Student: The target is the UPF0225 protein YchJ from Escherichia coli: MSQLCPCGSAVEYSLCCHPYVSGEKVAPDPEHLMRSRYCAFVMKDADYLIKTWHPSCGAAALRAELIAGFAHTEWLGLTVFEHCWQDVDNIGFVSFVARFTEGGKTGAIIERSRFLKENGQWYYIDGTRPQFGRNDPCPCGSGKKFKKCCGQ

The starting design is a 93-residue minibinder: QDELDVDLDELSDPEVRREYIRYNLGIDPDNATPEDREHMEFFYRLFDFFRRAARRSGGGQTLREFLEENQFLYLLFLFLLRAIRRYLRRRRQ

Co-folded model of the target and the binder:
């Protein structure tokens, strides 16, 4: 039975994000980086998250906290719904919904993440929360209105 | 909710940190067990990280304002608070 990538690409993990998480390959663009970082949360790989966070953020100091924070979180899926970068630019953006449960309640991270390219490598920096109207279609693709889905 | 309405710059003050821990975690810093000390130290490291990141963005932010711009850190912070509160409730049974 094949294991599909948790990132939602419908490709086997070994052919999708595993080469990046394992260190065999470097993510070629912000979307591949975002998808692989989501997989690192699913796989509880703090070192990949730290490695791909921009060094100026100092994430290495939070290794123990990242490991502790993985406890009791189950990831339900990732939907990438917007992305923007060009090969000549050193800044890129990916907008996504990452759904999870914790303590029996579902929740969602909705973020427009900013990425910087330095020395040929993309790094995660920070993000903003995109705004959705209560009756807008949910960005996760469920077909439900935002306020009745990921906007709860 | 109120645990996020603190100015990040004020979290450099040891007394503000101690009151944060007392109010939000229910740990008495003056009578902390070694395990309580570990929890306090986790939060102190998070505060230092948040303050450093916020200074790169111009400073002057509350914890809420900072975390709203850093959604994975927001989730991390809330889950750590929840885990520690859950542990402390169990200890009192």

Where do the two meet?

Tutor: Every structure and binding outcome here comes from computational prediction, and none is measured. Two binder helices form most of the interface. On helix 3, Phe42, Arg45 and Leu46 gather around target Glu65, while Phe49 lies against the target stretch from Cys57 to Leu62. On helix 5, Phe72, Leu75, Leu76 and Phe79 cover a largely nonpolar surface that includes target Phe41, Leu66, Phe100 and Ile109. Further along, binder Arg82 and Arg86 both pair with target Glu102.

Student: Could R82M, on binder helix 5, weaken the interaction with the target?

Tutor: Yes, it is predicted to weaken it greatly. Arg82 forms a salt bridge with target Glu102. Methionine is also long and flexible but has no charge, and the mutant has no reliable placement on the target. Losing the charge pair is the likely cause.

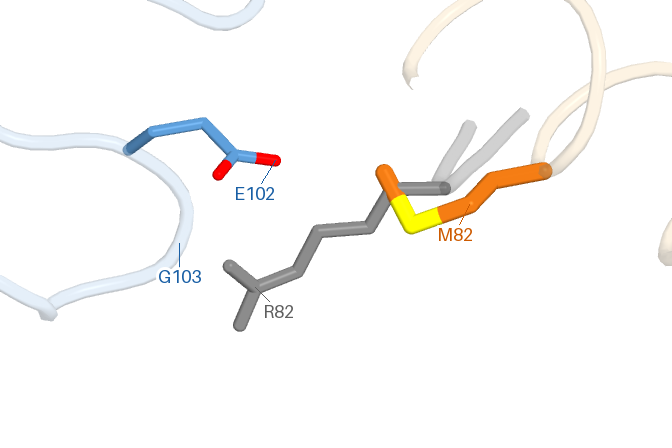
Close-up of R82M near target Glu102 and Gly103, with the old side chain in gray, the new one in orange and target residues in blue. Throughout, dashed lines are the polar contacts of just the one model drawn; some don't hold up in repeat predictions, and the text doesn't count them.

Student: True or false: Q71F would boost the binder's affinity for the target.

Tutor: False; predicted affinity goes down. Gln71, at the start of helix 5, rests against target Ile109 and Glu111, and its backbone hydrogen bonds to Glu111. With phenylalanine, the binding arrangement becomes uncertain. A bulky ring may fit poorly beside this partly polar strand.

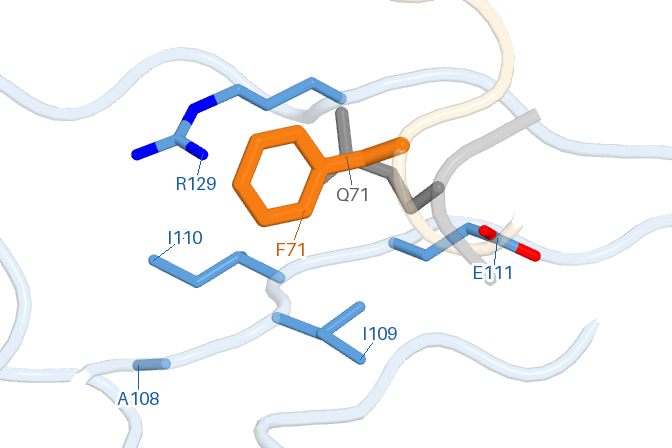
Q71F beside target Ile109, Ile110, Glu111 and Arg129.

Student: Would the F49I mutant be preferred over the running best for engaging the target?

Tutor: No, the starting design is predicted to bind far better. Binder Phe49 lies across target Cys57, Gly58, Ala59 and Leu62, where small residues leave room for a flat ring. Isoleucine is hydrophobic too, but shorter and branched, so it probably cannot cover that surface. Its own contacts are too uncertain to describe.

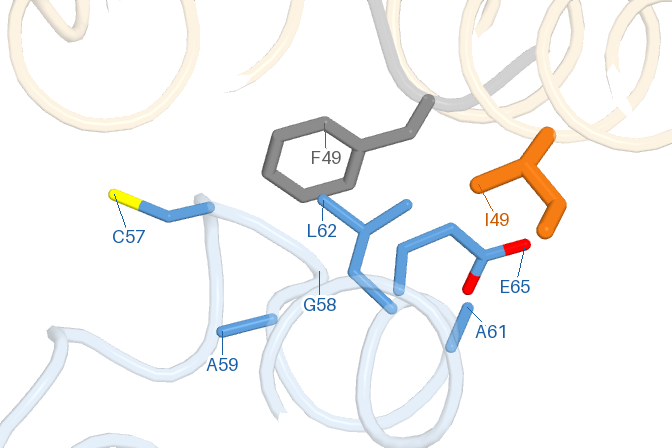
F49I with target Cys57, Gly58, Ala59 and Leu62.

Student: Could R86Y weaken the interaction?

Tutor: Yes, a large loss is expected. Arg86 supplies helix 5's second salt bridge to target Glu102. Tyrosine can form hydrogen bonds but offers no positive charge, and no dependable complex emerges. This suggests that binder Arg82 alone is not enough here.

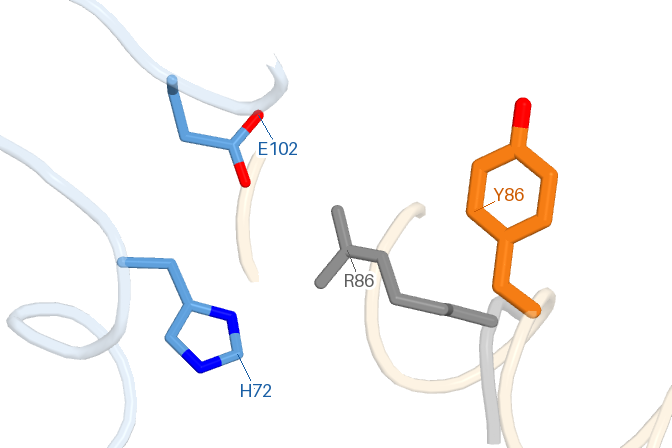
R86Y laid onto the starting design's pose, near target His72 and Glu102.

Student: True or false: R82L would raise affinity.

Tutor: False; computed affinity falls sharply. Leucine suits a helix, but it cannot replace the salt bridge to target Glu102, and the binder's placement is again unresolved. Two different nonpolar residues fare badly at position 82, which points to a need for arginine's charged tip.

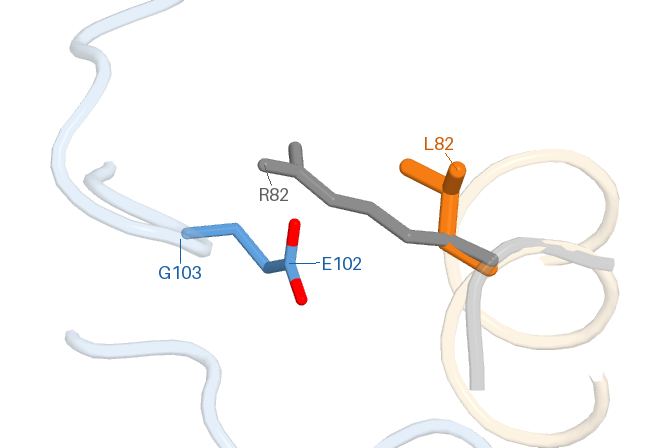
R82L overlaid on the starting design's pose, with target Glu102 and Gly103.

Student: Would R45L be preferred over the running best?

Tutor: No, the predictions strongly favor the starting design. On helix 3, Arg45 both lies against target Glu65 and forms a salt bridge with it. Leucine is shorter and neutral, so it presumably leaves that acid without its partner, though there is no trustworthy complex to inspect.

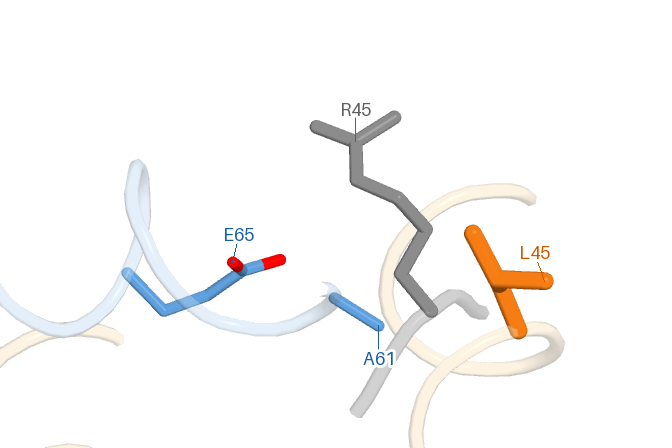
R45L near target Ala61 and Glu65.

Student: Could F42M weaken the interaction?

Tutor: Unlikely; it is predicted to strengthen it greatly. Phe42, on helix 3, touches only target Glu65, whereas methionine also reaches Ala64 and Ala68. A flexible chain may follow this alanine-lined target helix better than a rigid ring does. Elsewhere, binder Phe72 gains target Trp53 and Leu66 while losing Phe96, so the benefit may extend beyond position 42. F42M is carried forward into the running best.

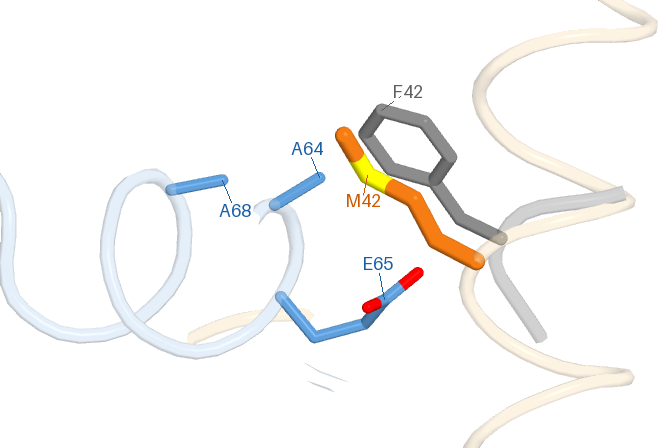
F42M against target Ala64, Glu65 and Ala68.

Student: True or false: adding L76M would boost affinity.

Tutor: False; predicted affinity stays about level. In the running best, Leu76 on helix 5 touches target Leu66 and Phe70, and methionine touches the same pair. Either medium-sized nonpolar chain seems to serve, and Leu76 stays.

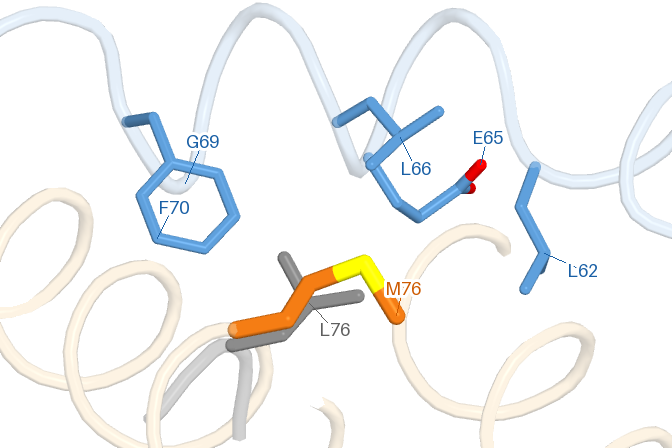
L76M with target Leu66, Gly69 and Phe70.

Student: Would the F49K mutant engage the target better than the running best?

Tutor: No, the running best is expected to bind far better. Binder Phe49 now contacts target Trp53, Cys57, Gly58 and Leu62. Lysine removes the ring and brings a charge to this mostly nonpolar patch, and the mutant finds no convincing fit. Together with F49I, this suggests that the ring's shape matters as well as its hydrophobicity.

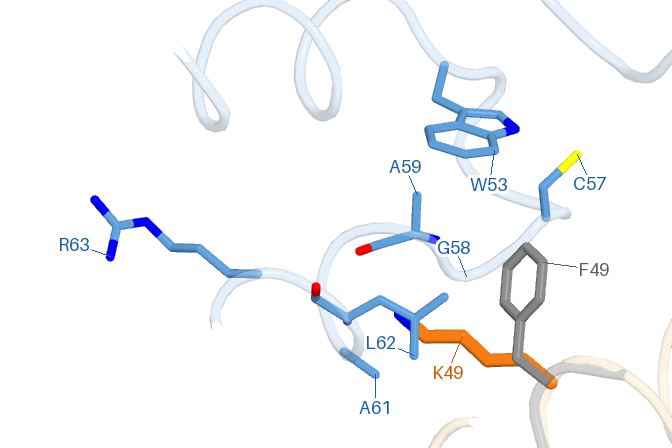
F49K laid onto the earlier design's pose, near target Trp53, Cys57, Gly58 and Leu62.

Student: Could L75W in the binder weaken the interaction?

Tutor: Unlikely; the modelled interaction gets stronger. Leu75 on helix 5 sits against target Phe100 and Ile109, and tryptophan keeps both partners. Its broad ring may cover these strand residues more fully, although the unchanged partners leave the reason open. Nearby, binder Gln71 trades hydrogen bonds with target Ile110 and Arg129 for a backbone one with Gly127. L75W joins F42M in the running best.

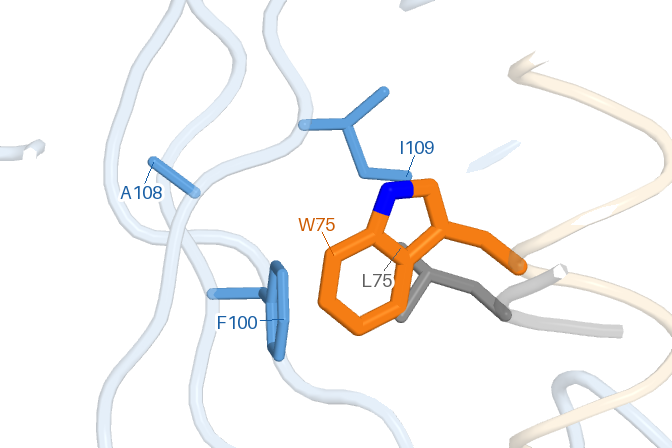
L75W beside target Phe100, Ala108 and Ile109.

Student: True or false: Q71P would increase affinity.

Tutor: False; computed affinity is about the same. Proline loses the backbone hydrogen bond to target Gly127, keeps contact with Glu111, Thr128 and Arg129, and adds Ile110. Proline is often tolerated at the start of a helix, which may explain why it costs so little here. The running best keeps Gln71.

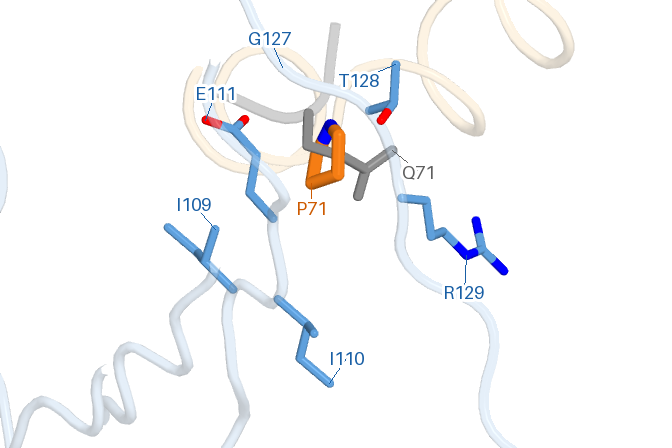
Q71P with target Ile110, Glu111, Thr128 and Arg129.

Student: Would N70D be preferred over the running best?

Tutor: No, it is predicted to bind far worse. Asn70, in the binder loop before helix 5, makes a backbone hydrogen bond with target Gly127. Aspartate still bonds to Gly127, but it puts a negative charge near target Glu111, and the binder shifts position. Since the two side chains are nearly the same size, repulsion is the likely explanation.

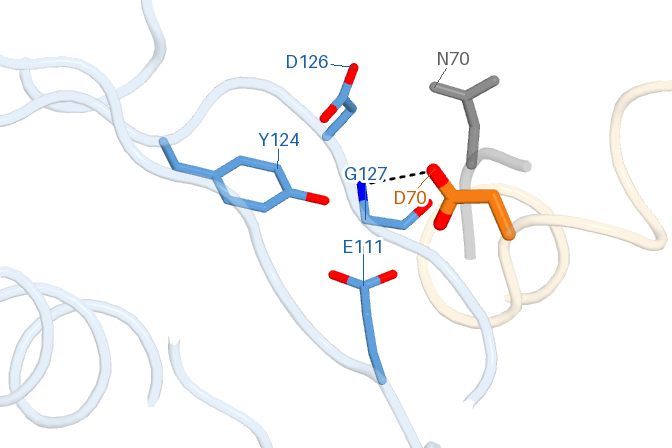
N70D near target Glu111, Asp126 and Gly127.

Student: Could R45K weaken the interaction?

Tutor: Yes, and the predicted loss is large. Lysine keeps both the packing and the salt bridge with target Glu65, so the local contacts don't explain it. Some helix 5 contacts disappear, including binder Leu76 with target Phe70. With leucine also faring badly, position 45 may need arginine's reach or broad tip as well as its charge.

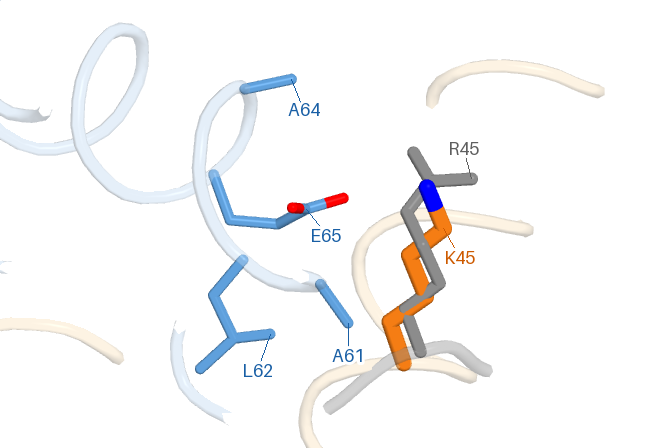
R45K with target Ala61, Ala64 and Glu65.

Student: True or false: F79A would boost affinity.

Tutor: True, predicted affinity goes up. Phe79 on helix 5 touches target Gly69, Phe70, Phe100 and Glu102, while alanine keeps only Gly69 and Glu102. However, binder Trp75, one turn away, now reaches target Gly69, Phe70 and Thr73. Removing one ring may let the other settle in, so the benefit could depend on L75W. F79A is carried forward.

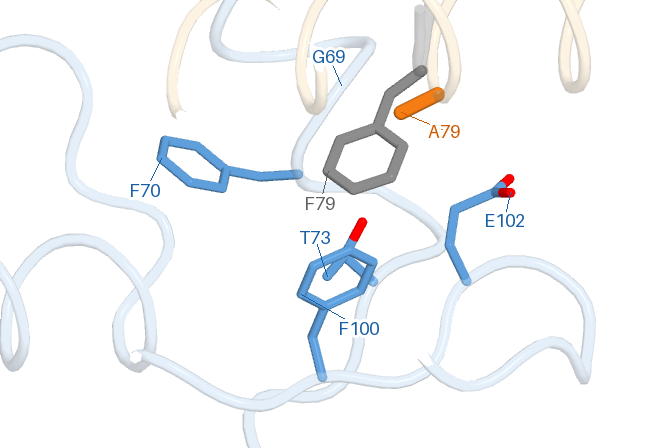
F79A among target Gly69, Phe70, Thr73, Phe100 and Glu102.

Student: Would the L76Y mutant be preferred over this running best?

Tutor: No, the running best is modelled as binding far better. Binder Leu76 here touches target Leu66. Tyrosine adds Glu65 and Gly69 and hydrogen bonds to the target backbone at Glu65 and Leu66. Meanwhile, binder Met42 loses target Ala64, and binder Gln71 loses Ile110 and Arg129. Given that methionine is tolerated, the larger, polar-tipped ring may disturb the wider fit despite its extra contacts.

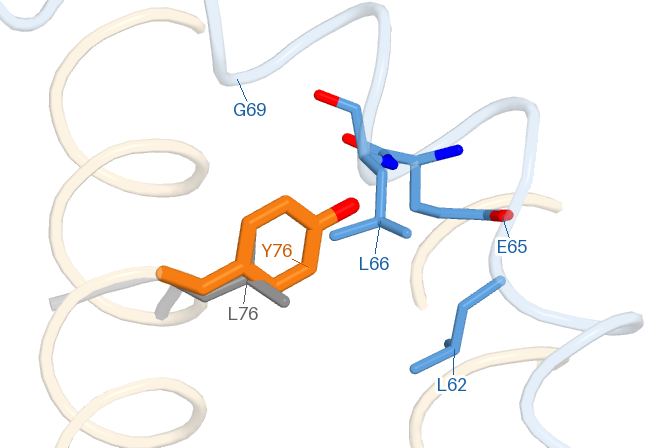
L76Y against target Glu65, Leu66 and Gly69.

Student: Could Q71E weaken the interaction?

Tutor: Unlikely; it is expected to stay similar. Binder Gln71 now touches target Ile109, Ile110 and Arg129. Glutamate forms a salt bridge with Arg129 and a hydrogen bond to the Ile110 backbone, while binder Phe72 loses its backbone hydrogen bond to target Glu111. These effects may cancel, and Gln71 remains.

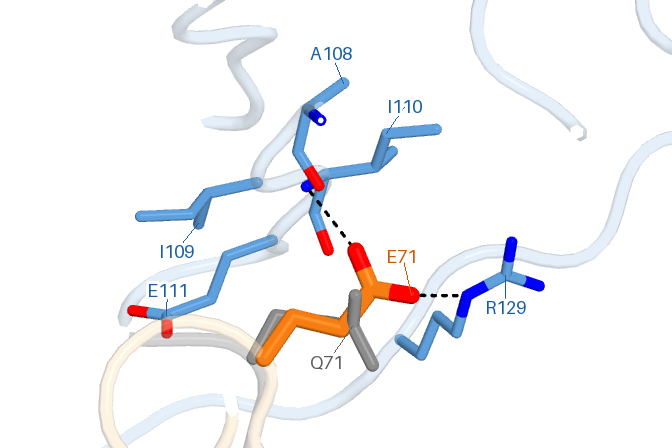
Q71E beside target Ile109, Ile110, Glu111 and Arg129.

Student: Which design ranks best overall?

Tutor: The one combining F42M, L75W and F79A, which has a confidently modelled interface and is predicted to bind far better than the start: QDELDVDLDELSDPEVRREYIRYNLGIDPDNATPEDREHMEMFYRLFDFFRRAARRSGGGQTLREFLEENQFLYWLFLALLRAIRRYLRRRRQ

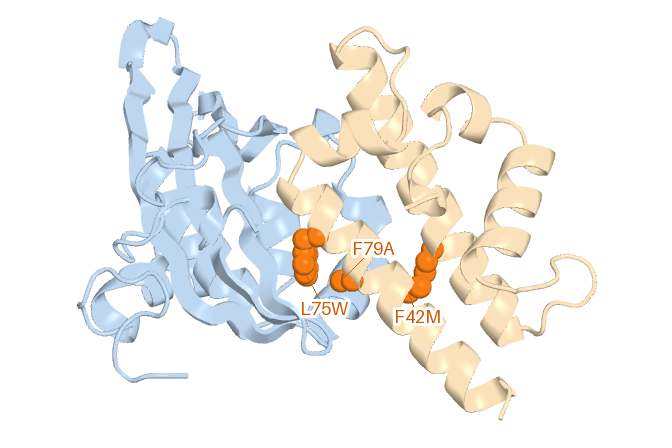
The whole final complex, with the target in pale blue, the binder in pale orange and the side chains changed by F42M, L75W and F79A as orange spheres.

Student: What does this target want from a binder?

Tutor: The predictions favor a nonpolar center flanked by arginines. On binder helix 3, they favor flexible Met42 against target Ala64 and Glu65, Arg45 paired with Glu65, and the Phe49 ring by target Trp53 and Leu62. On helix 5, they favor a large aromatic at 75, over target Phe100 and Ile109, together with a small residue at 79. Position 76 suits leucine or methionine, and Arg82 and Arg86 are both favored opposite target Glu102. Binder Leu46 and Phe72 add nonpolar contacts, though no mutant tests them. Position 71 is more forgiving, accepting glutamine, proline or glutamate.

The predictions argue against replacing any of those three arginines, even with lysine at 45, and against giving up the ring at 49. They also disfavor phenylalanine at 71, tyrosine at 76, and a negative charge at 70 beside target Glu111.